# Editing a minibinder against a DUF3088 domain-containing protein

Target, a DUF3088 domain-containing protein: MSRDKLFLIEPGFQDAQKPGERFVCPHCNQVEGLLSAFPDLATRLDVERIPFARPRKPVIALLGEDNQSLPLLILGKEAPIPADAEHYGENAFVNTTARILELLSERHGFPRLHE

Starting binder: SSFEEELKELLKRLQKAMRGDENPREERELRRQLREFARRNRNNAEEIIRITREFFGDDPNIQEVIRILERVFRGG

Structure prediction before any mutation:
């Protein structure tokens, strides 16, 4: 794929083990904050929001069954693939939130997290 | 038993990982460990499936975990 692809859990998701409530994923929500604050930058990515429930079939189709955790960034070929990226078939990806946020800054110009 | 205790600990950690999305490397490692546990204990396949179903109850993740185990027991 040519563009970076970001998978996130749909905000306001339901959890079958906790019926009657709506949730946000705290890890995905950090990414959602950047996308919401900088919508012009967000248009540089392919962003797909999917249900909480496993199996996460769109992710499995690209990265296999063992790499379903979200948030997830699949790295497009418009920019160099970082050396620490993980690989499944032809796809390169990162799935730790801190690393995703770093790459959003480096590849797309999102501001860096302040510590 | 020792094998039943090991299985329940793996299932507990895996269920938490699947629901929390907190540590993707840990989830991948726990999936690997469950497959290895199943391979080591093929002679107890029916008991492993029974314990797994009891552990997960109505958690819909049970279907994926059972599929992992069944693939190993099928000879994969």
């Amino acid at each position: 794929m040519s563009r970076d692809k970001l998978f996130l859990i749909e905000p306001g998701f339901q959890d079958a083990q906790k019926p009657g409530e709506r949730f946000v994923c705290p890890h995905c929500n950090q990414v959602e904050g950047l996308l919401s604050a900088f919508p012009d930058l967000a248009t540089r990515l392919d962003v797909e929001r999917i249900p909480f429930a496993r199996p996460r079939k769109p992710v499995i189709a690209l990265l296999g069954e063992d790499n379903q955790s979200l948030p997830l960034l699949i790295l497009g070929k418009e920019a160099p693939i970082p050396a620490d990226a993980e690989h499944y078939g032809e796809n390169a990806f990162v799935n730790t939130t801190a690393r995703i946020l770093e790459l959003l800054s480096e590849r797309h110009g999102f501001p860096r997290l302040h510590e | 038993s020792s094998f039943e205790e090991e299985l329940k600990e793996l299932l507990k950690r895996l269920q938490k990982a699947m629901r929390g999305d907190e540590n993707p490397r840990e989830e991948r490692e726990l999936r690997r460990q469950l497959r290895e546990f199943a391979r080591r204990n093929r002679n107890n396949a029916e008991e492993i499936i029974r314990i797994t179903r009891e552990f997960f109850g109505d958690d819909p993740n049970i279907q994926e975990v059972i599929r992992i185990l069944e693939r190993v027991f099928r000879g994969g």

All structures and changes in binding described here were computed, not measured.

Step 1. The E27L and E64D variant was predicted to bind far worse than the starting binder, which remained the reference, the best design so far. In binder helix 2, leucine still touched target R54 but could not keep E27's salt bridge. In helix 4, D64 retained the hydrogen bond to target Q68 and added contact with R54 and P55. Binder D21 also lost its salt bridges to target R54 and R56, which binder E22 took over.

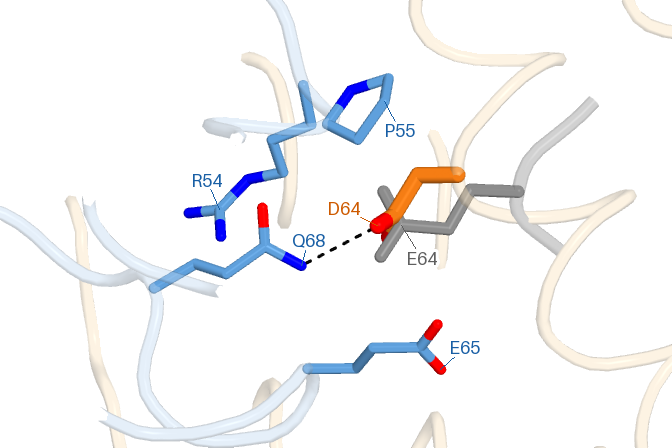
Close-up of E64D, with the old side chain gray, the new one orange, and target residues R54, P55, E65 and Q68 blue. In every panel, a dashed line is a polar contact in that particular model; a bond that most other predictions lack is treated as absent in the text.

Step 2. The binder was altered by D21E and R25K, and its predicted grip loosened. D21, in the loop after helix 1, had formed salt bridges with target R54 and R56 and hydrogen bonds with S69 and the L70 backbone. Here E21 only grazed S69, while K25 in helix 2 gave up the salt bridge to target E86. Preserving charge had not preserved the contacts, and both edits were dropped.

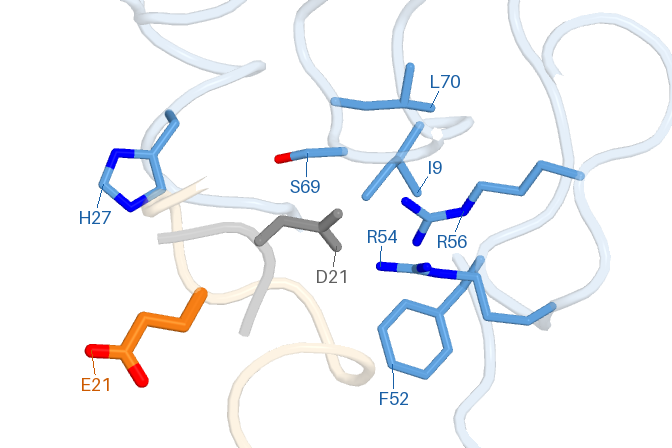
Close-up of D21E with target I9, H27, F52, R54, R56, S69 and L70.

Step 3. For R19E with R28E, the predicted outcome was a large loss against the reference, which stood. The variant could not be placed reliably on the target. Binder R19 in helix 1 had paired with target D15, and R28 in helix 2 with target E86. Reversing both charges probably replaced attraction with repulsion.

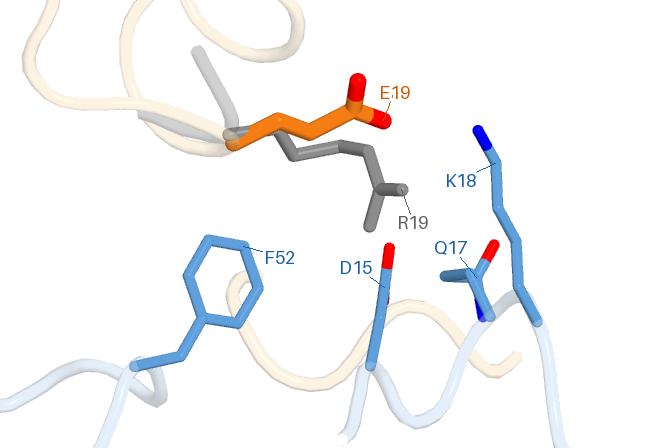
Close-up of R19E, laid onto the reference pose, with target D15, Q17, K18 and F52.

Step 4. Introducing P24W and E27L sharply lowered predicted binding and left no trustworthy pose, so neither was kept. Binder P24 had rested against target S69 and N95, where tryptophan may have been too bulky. E27L again removed the acid that paired with target R54, so the loss could not be assigned to one edit.

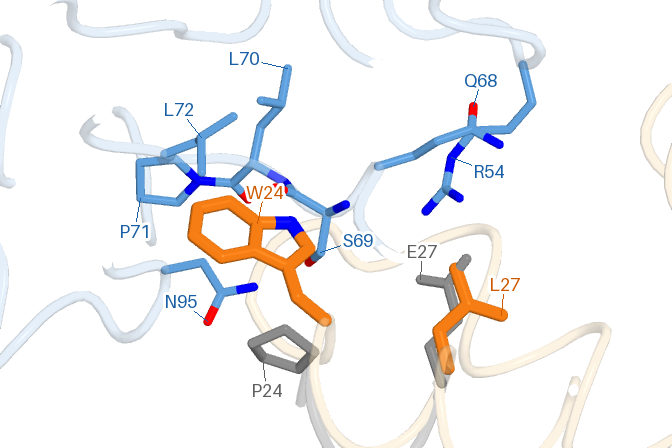
Close-up of P24W and E27L, laid onto the reference pose, with target R54, Q68, S69, L70, P71, L72 and N95.

Step 5. Versus the reference, R19L with D21N was predicted to bind about equally well, and it was not adopted. Binder L19 lay against target Q17 and F52 without the D15 salt bridge, and N21 lost the aspartate's polar network, only brushing target P26 and H27. The pose shifted, with binder E22 now pairing with target R54 and touching I9. This rearrangement may have offset the losses.

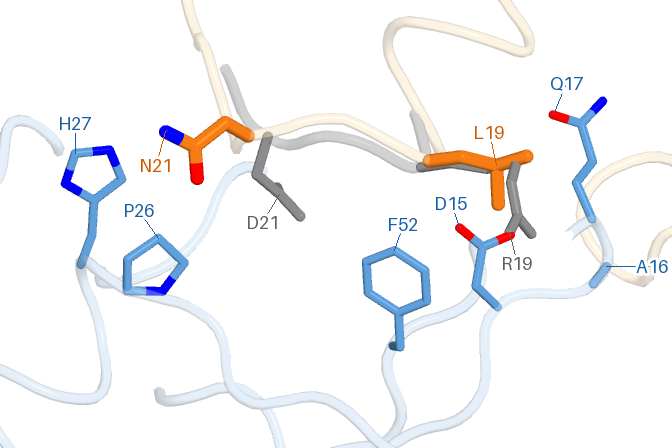
Close-up of D21N and R19L, with the old binder laid onto the new pose, and target D15, A16, Q17, P26, H27 and F52.

Step 6. The verdict on P24H with E64T was strongly destabilizing for predicted binding, and the reference stayed. No dependable pose emerged. Histidine put a larger ring where binder P24 had met target S69 and N95, and threonine may have been too short to keep E64's hydrogen bond to target Q68.

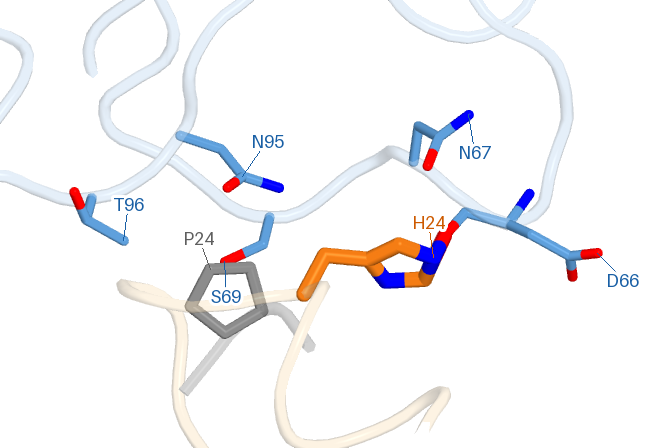
Close-up of P24H with target D66, N67, S69, N95 and T96.

Step 7. The G20S and I66V variant was predicted to bind better and became the reference. Binder residue 20, at the end of helix 1, made the same backbone hydrogen bond to target H27 as before. Residue 66 in helix 4 had no lasting target contact in either form. The contacts therefore did not explain the gain.

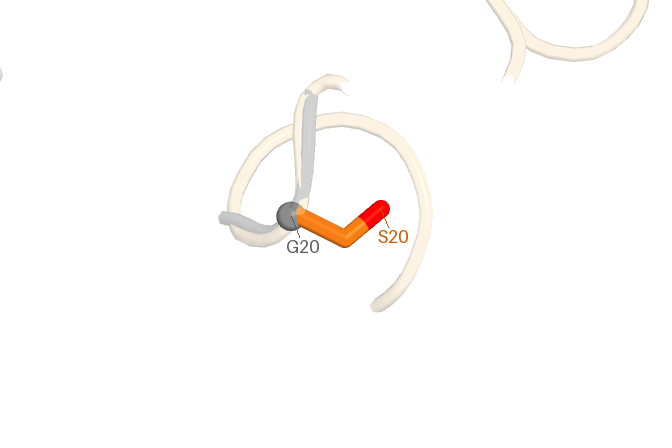
Close-up of G20S, with no target residue near enough to be drawn.

Step 8. With D21L and R28K, the binder's predicted grip loosened greatly, and both edits were discarded. Leucine found nonpolar contact with target C25 and F52 but gave up the bonds to R54, R56, S69 and L70. Binder K28 kept the salt bridge to target E86 while losing D66 and N67, and binder S20 let go of target H27. The nonpolar contacts apparently could not make up for these losses.

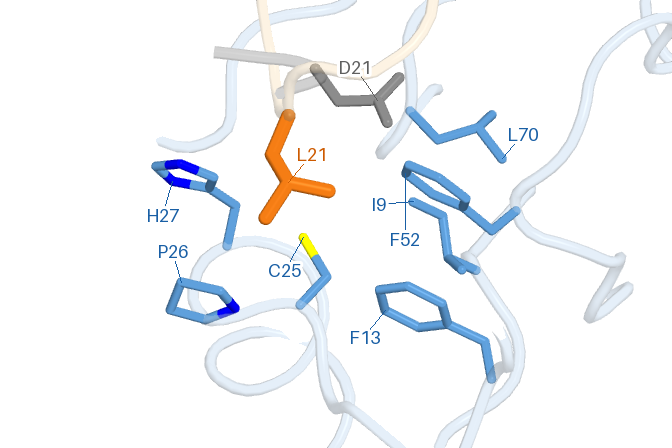
Close-up of D21L with target I9, F13, C25, P26, H27, F52 and L70.

Step 9. R28Y with D58E was a wash in predicted binding, leaving the reference unchanged. Binder Y28 lay against target D66 and N67 without the arginine's hydrogen bond or E86 salt bridge. In the loop before binder helix 4, E58 lost the hydrogen bonds to target Q17. These polar bonds seemed dispensable, though the tyrosine ring may have compensated.

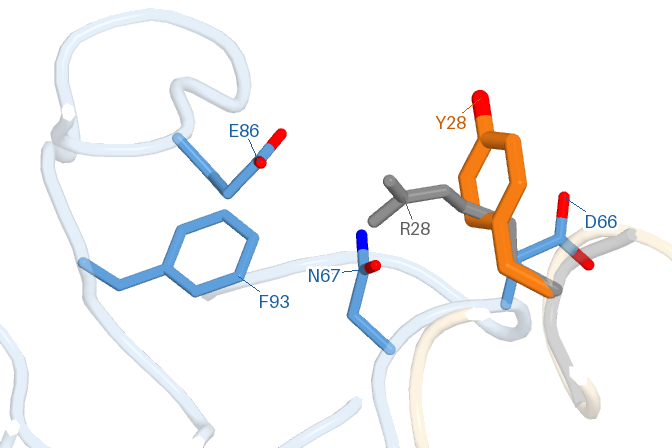
Close-up of R28Y with target D66, N67, E86 and F93.

Step 10. Introducing S20A and E64Q lowered predicted binding, so both were dropped. Binder A20 kept the backbone hydrogen bond to target H27, while Q64 kept the bond to target Q68 and also touched P55. No lost contact accounted for the result, although removing a negative charge near target R54 may have mattered.

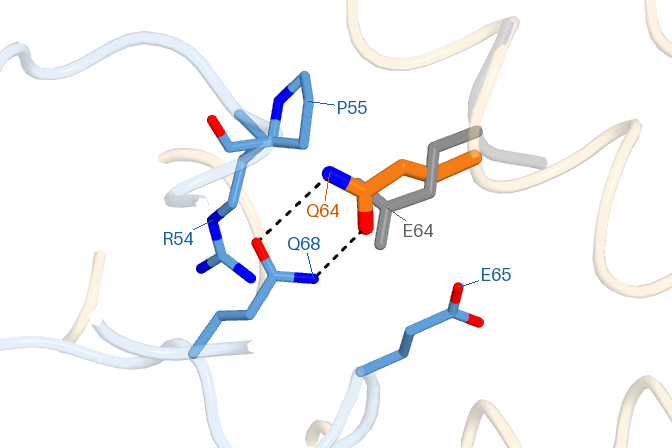
Close-up of E64Q with target R54, P55, E65 and Q68.

Step 11. Versus the reference, E22Q with R71K was predicted to bind worse and was set aside. Q22 in the binder loop still leaned on target H27, and K71 in helix 4 still formed a salt bridge with target E65. With the contacts preserved, the cause was unclear.

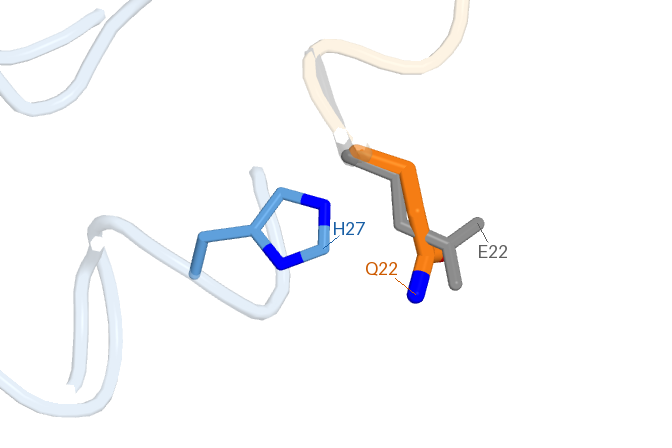
Close-up of E22Q with target H27.

Step 12. The pair D21V and P60N was predicted to be strongly destabilizing for binding. It gave no reliable pose and was not kept. Valine's side chain could not reproduce D21's bonds to target R54, R56 and S69. Asparagine replaced the binder loop proline that had rested on target A16, perhaps making that loop more flexible.

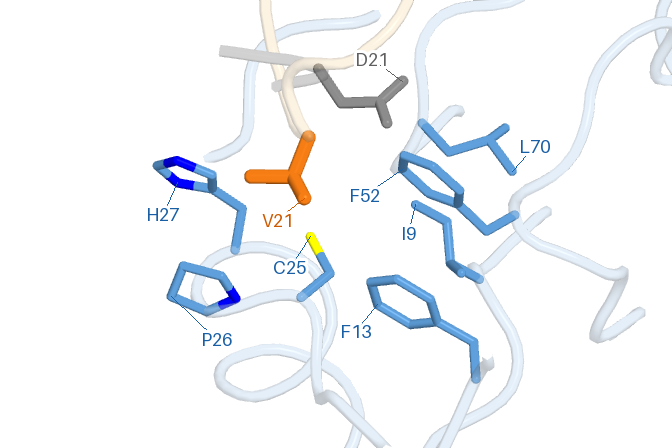
Close-up of D21V with target I9, F13, C25, P26, H27, F52 and L70.

Step 13. The R35N and D59L variant was predicted to bind worse, and the reference held. Shorter and uncharged, N35 in binder helix 2 lost the salt bridge to target D66. L59 still touched target Q17, but its neighbors D58 and P60 lost their respective hydrogen bond to Q17 and contact with A16. Either site could have been responsible.

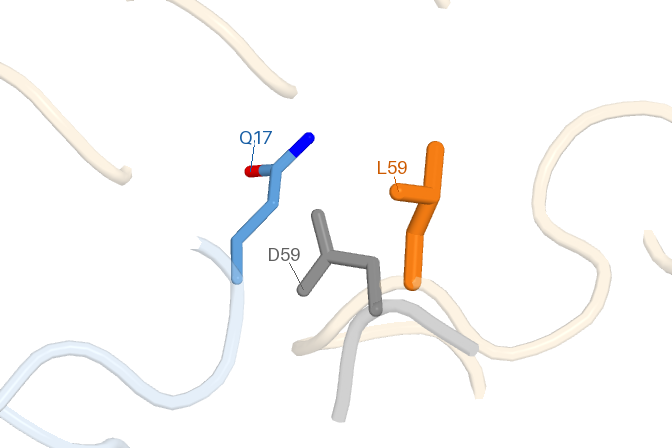
Close-up of D59L with target Q17.

Step 14. The binder was altered by P60L and E64L, which greatly weakened its predicted hold, so neither was retained. L60 left target A16 and only skimmed A53 and R54. L64 touched target R54 and E65 but could not hydrogen-bond to Q68. A nonpolar side chain probably suited those charged surroundings poorly.

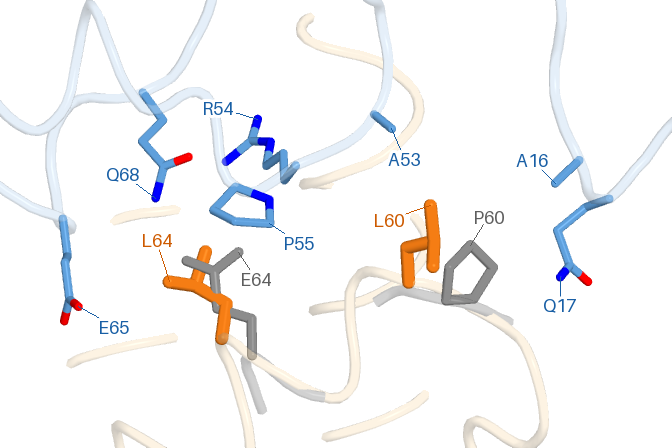
Close-up of E64L and P60L with target A16, Q17, A53, R54, P55, E65 and Q68.

Step 15. For S20D with E22R, the predicted outcome was a loss, and the reference stayed. Both binder positions kept their contacts with target H27, while binder D58 lost its hydrogen bond to target Q17. As in step 11, the acid at position 22 was gone, which hinted that its charge helped without proving it.

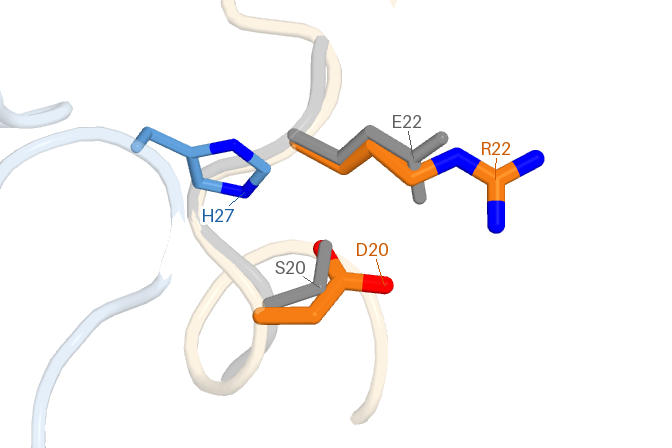
Close-up of E22R and S20D with target H27.

Step 16. Introducing E64D and R67M raised predicted binding, and this variant became the reference. Binder D64 kept the hydrogen bond to target Q68 and added contact with R54 and P55. R67 had by now only grazed target E65, whereas methionine settled against both P55 and E65. Binder N61 also gained a hydrogen bond to the target R54 backbone, suggesting a closer fit of helix 4. Since D64 made the same contacts in step 1, that earlier loss more likely came from E27L.

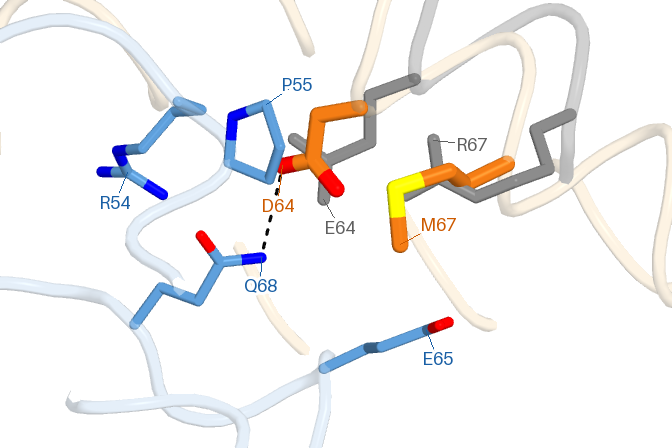
Close-up of E64D and R67M with target R54, P55, E65 and Q68.

Step 17. Versus the reference, M18D with P60M was predicted to bind far worse and was rejected. D18 in binder helix 1 kept its contacts with target R54 and even added a salt bridge, while M60 still touched target A16 and A53. However, binder N61 lost its packing against target R54, and M67 came away from P55 and E65. Losing the proline, or the nonpolar bulk of M18, may have unsettled helix 4.

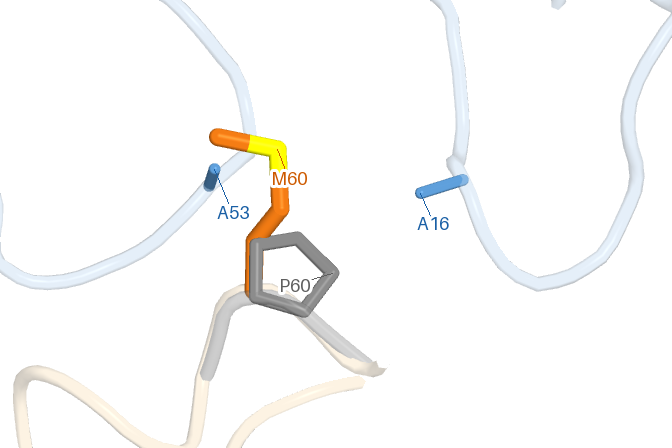
Close-up of P60M with target A16 and A53.

Step 18. The verdict on D21E with R71Y was stabilizing for predicted binding, and both edits were carried forward. Binder E21 kept the bonds to target R54, R56, S69 and L70, and its longer side chain also reached I9 and C25. Y71 lost the salt bridge to target E65 and made no lasting contact in its place. The added packing plausibly helped, but D21E had behaved differently in step 2, alongside R25K in an earlier binder, so its value seemed to depend on context.

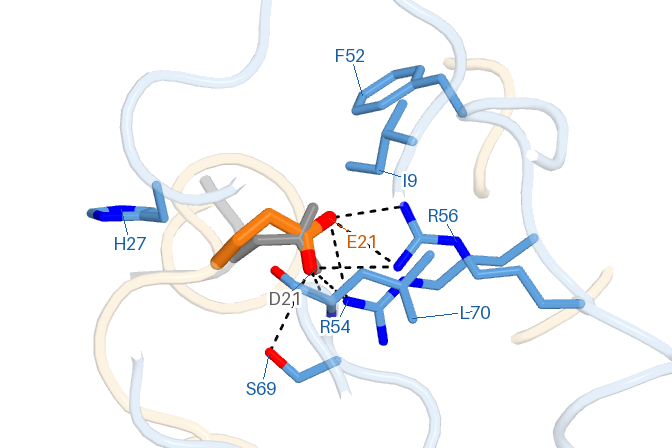
Close-up of D21E with target I9, H27, F52, R54, R56, S69 and L70.

The step 18 design was the best overall, carrying G20S, D21E, E64D, I66V, R67M and R71Y. Its interface was modelled with confidence, and it was predicted to bind far better than the starting binder.

Final binder: SSFEEELKELLKRLQKAMRSEENPREERELRRQLREFARRNRNNAEEIIRITREFFGDDPNIQDVVMILEYVFRGG

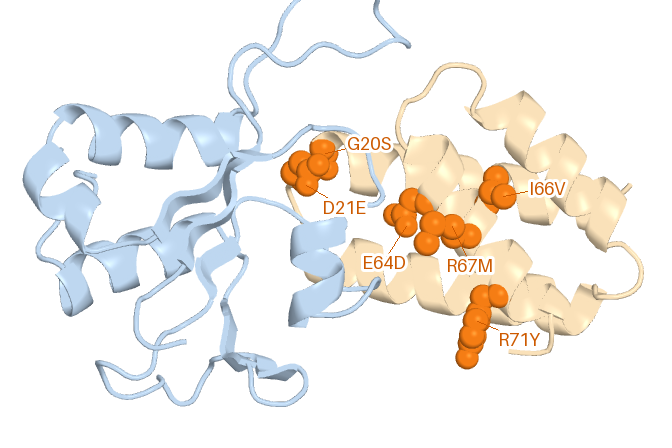
The whole final complex, with the target pale blue, the binder pale orange, and side chains that differ from the start as orange spheres.

Because edits came in pairs, the lessons for single positions were inferences. The predictions favored a binder built around the target loop holding R54, P55 and R56. Acids at binder positions 21 and 27 paired with the arginines, M18 and N61 held R54, and D64 and M67 covered P55. Position 21 did best as a glutamate that also reached target I9, C25, S69 and L70, and position 64 as an aspartate hydrogen-bonded to target Q68.

Around this center, the favored design offered arginines at 19, 28 and 35 to target D15, E86 and D66, although variants lacking R19 or R28 could break even. It placed S20 and E22 against target H27, and compact prolines at 24 and 60, the first against target S69 and N95 and the second against D15, F52 and A53. The salt bridge from position 71 was expendable.

The predictions argued against replacing either proline, putting nonpolar residues at 21, 27 or 64, removing the acid at 22, or reversing the charges at 19 and 28 together. They favored keeping charges matched to the target while adding close nonpolar contact beside them.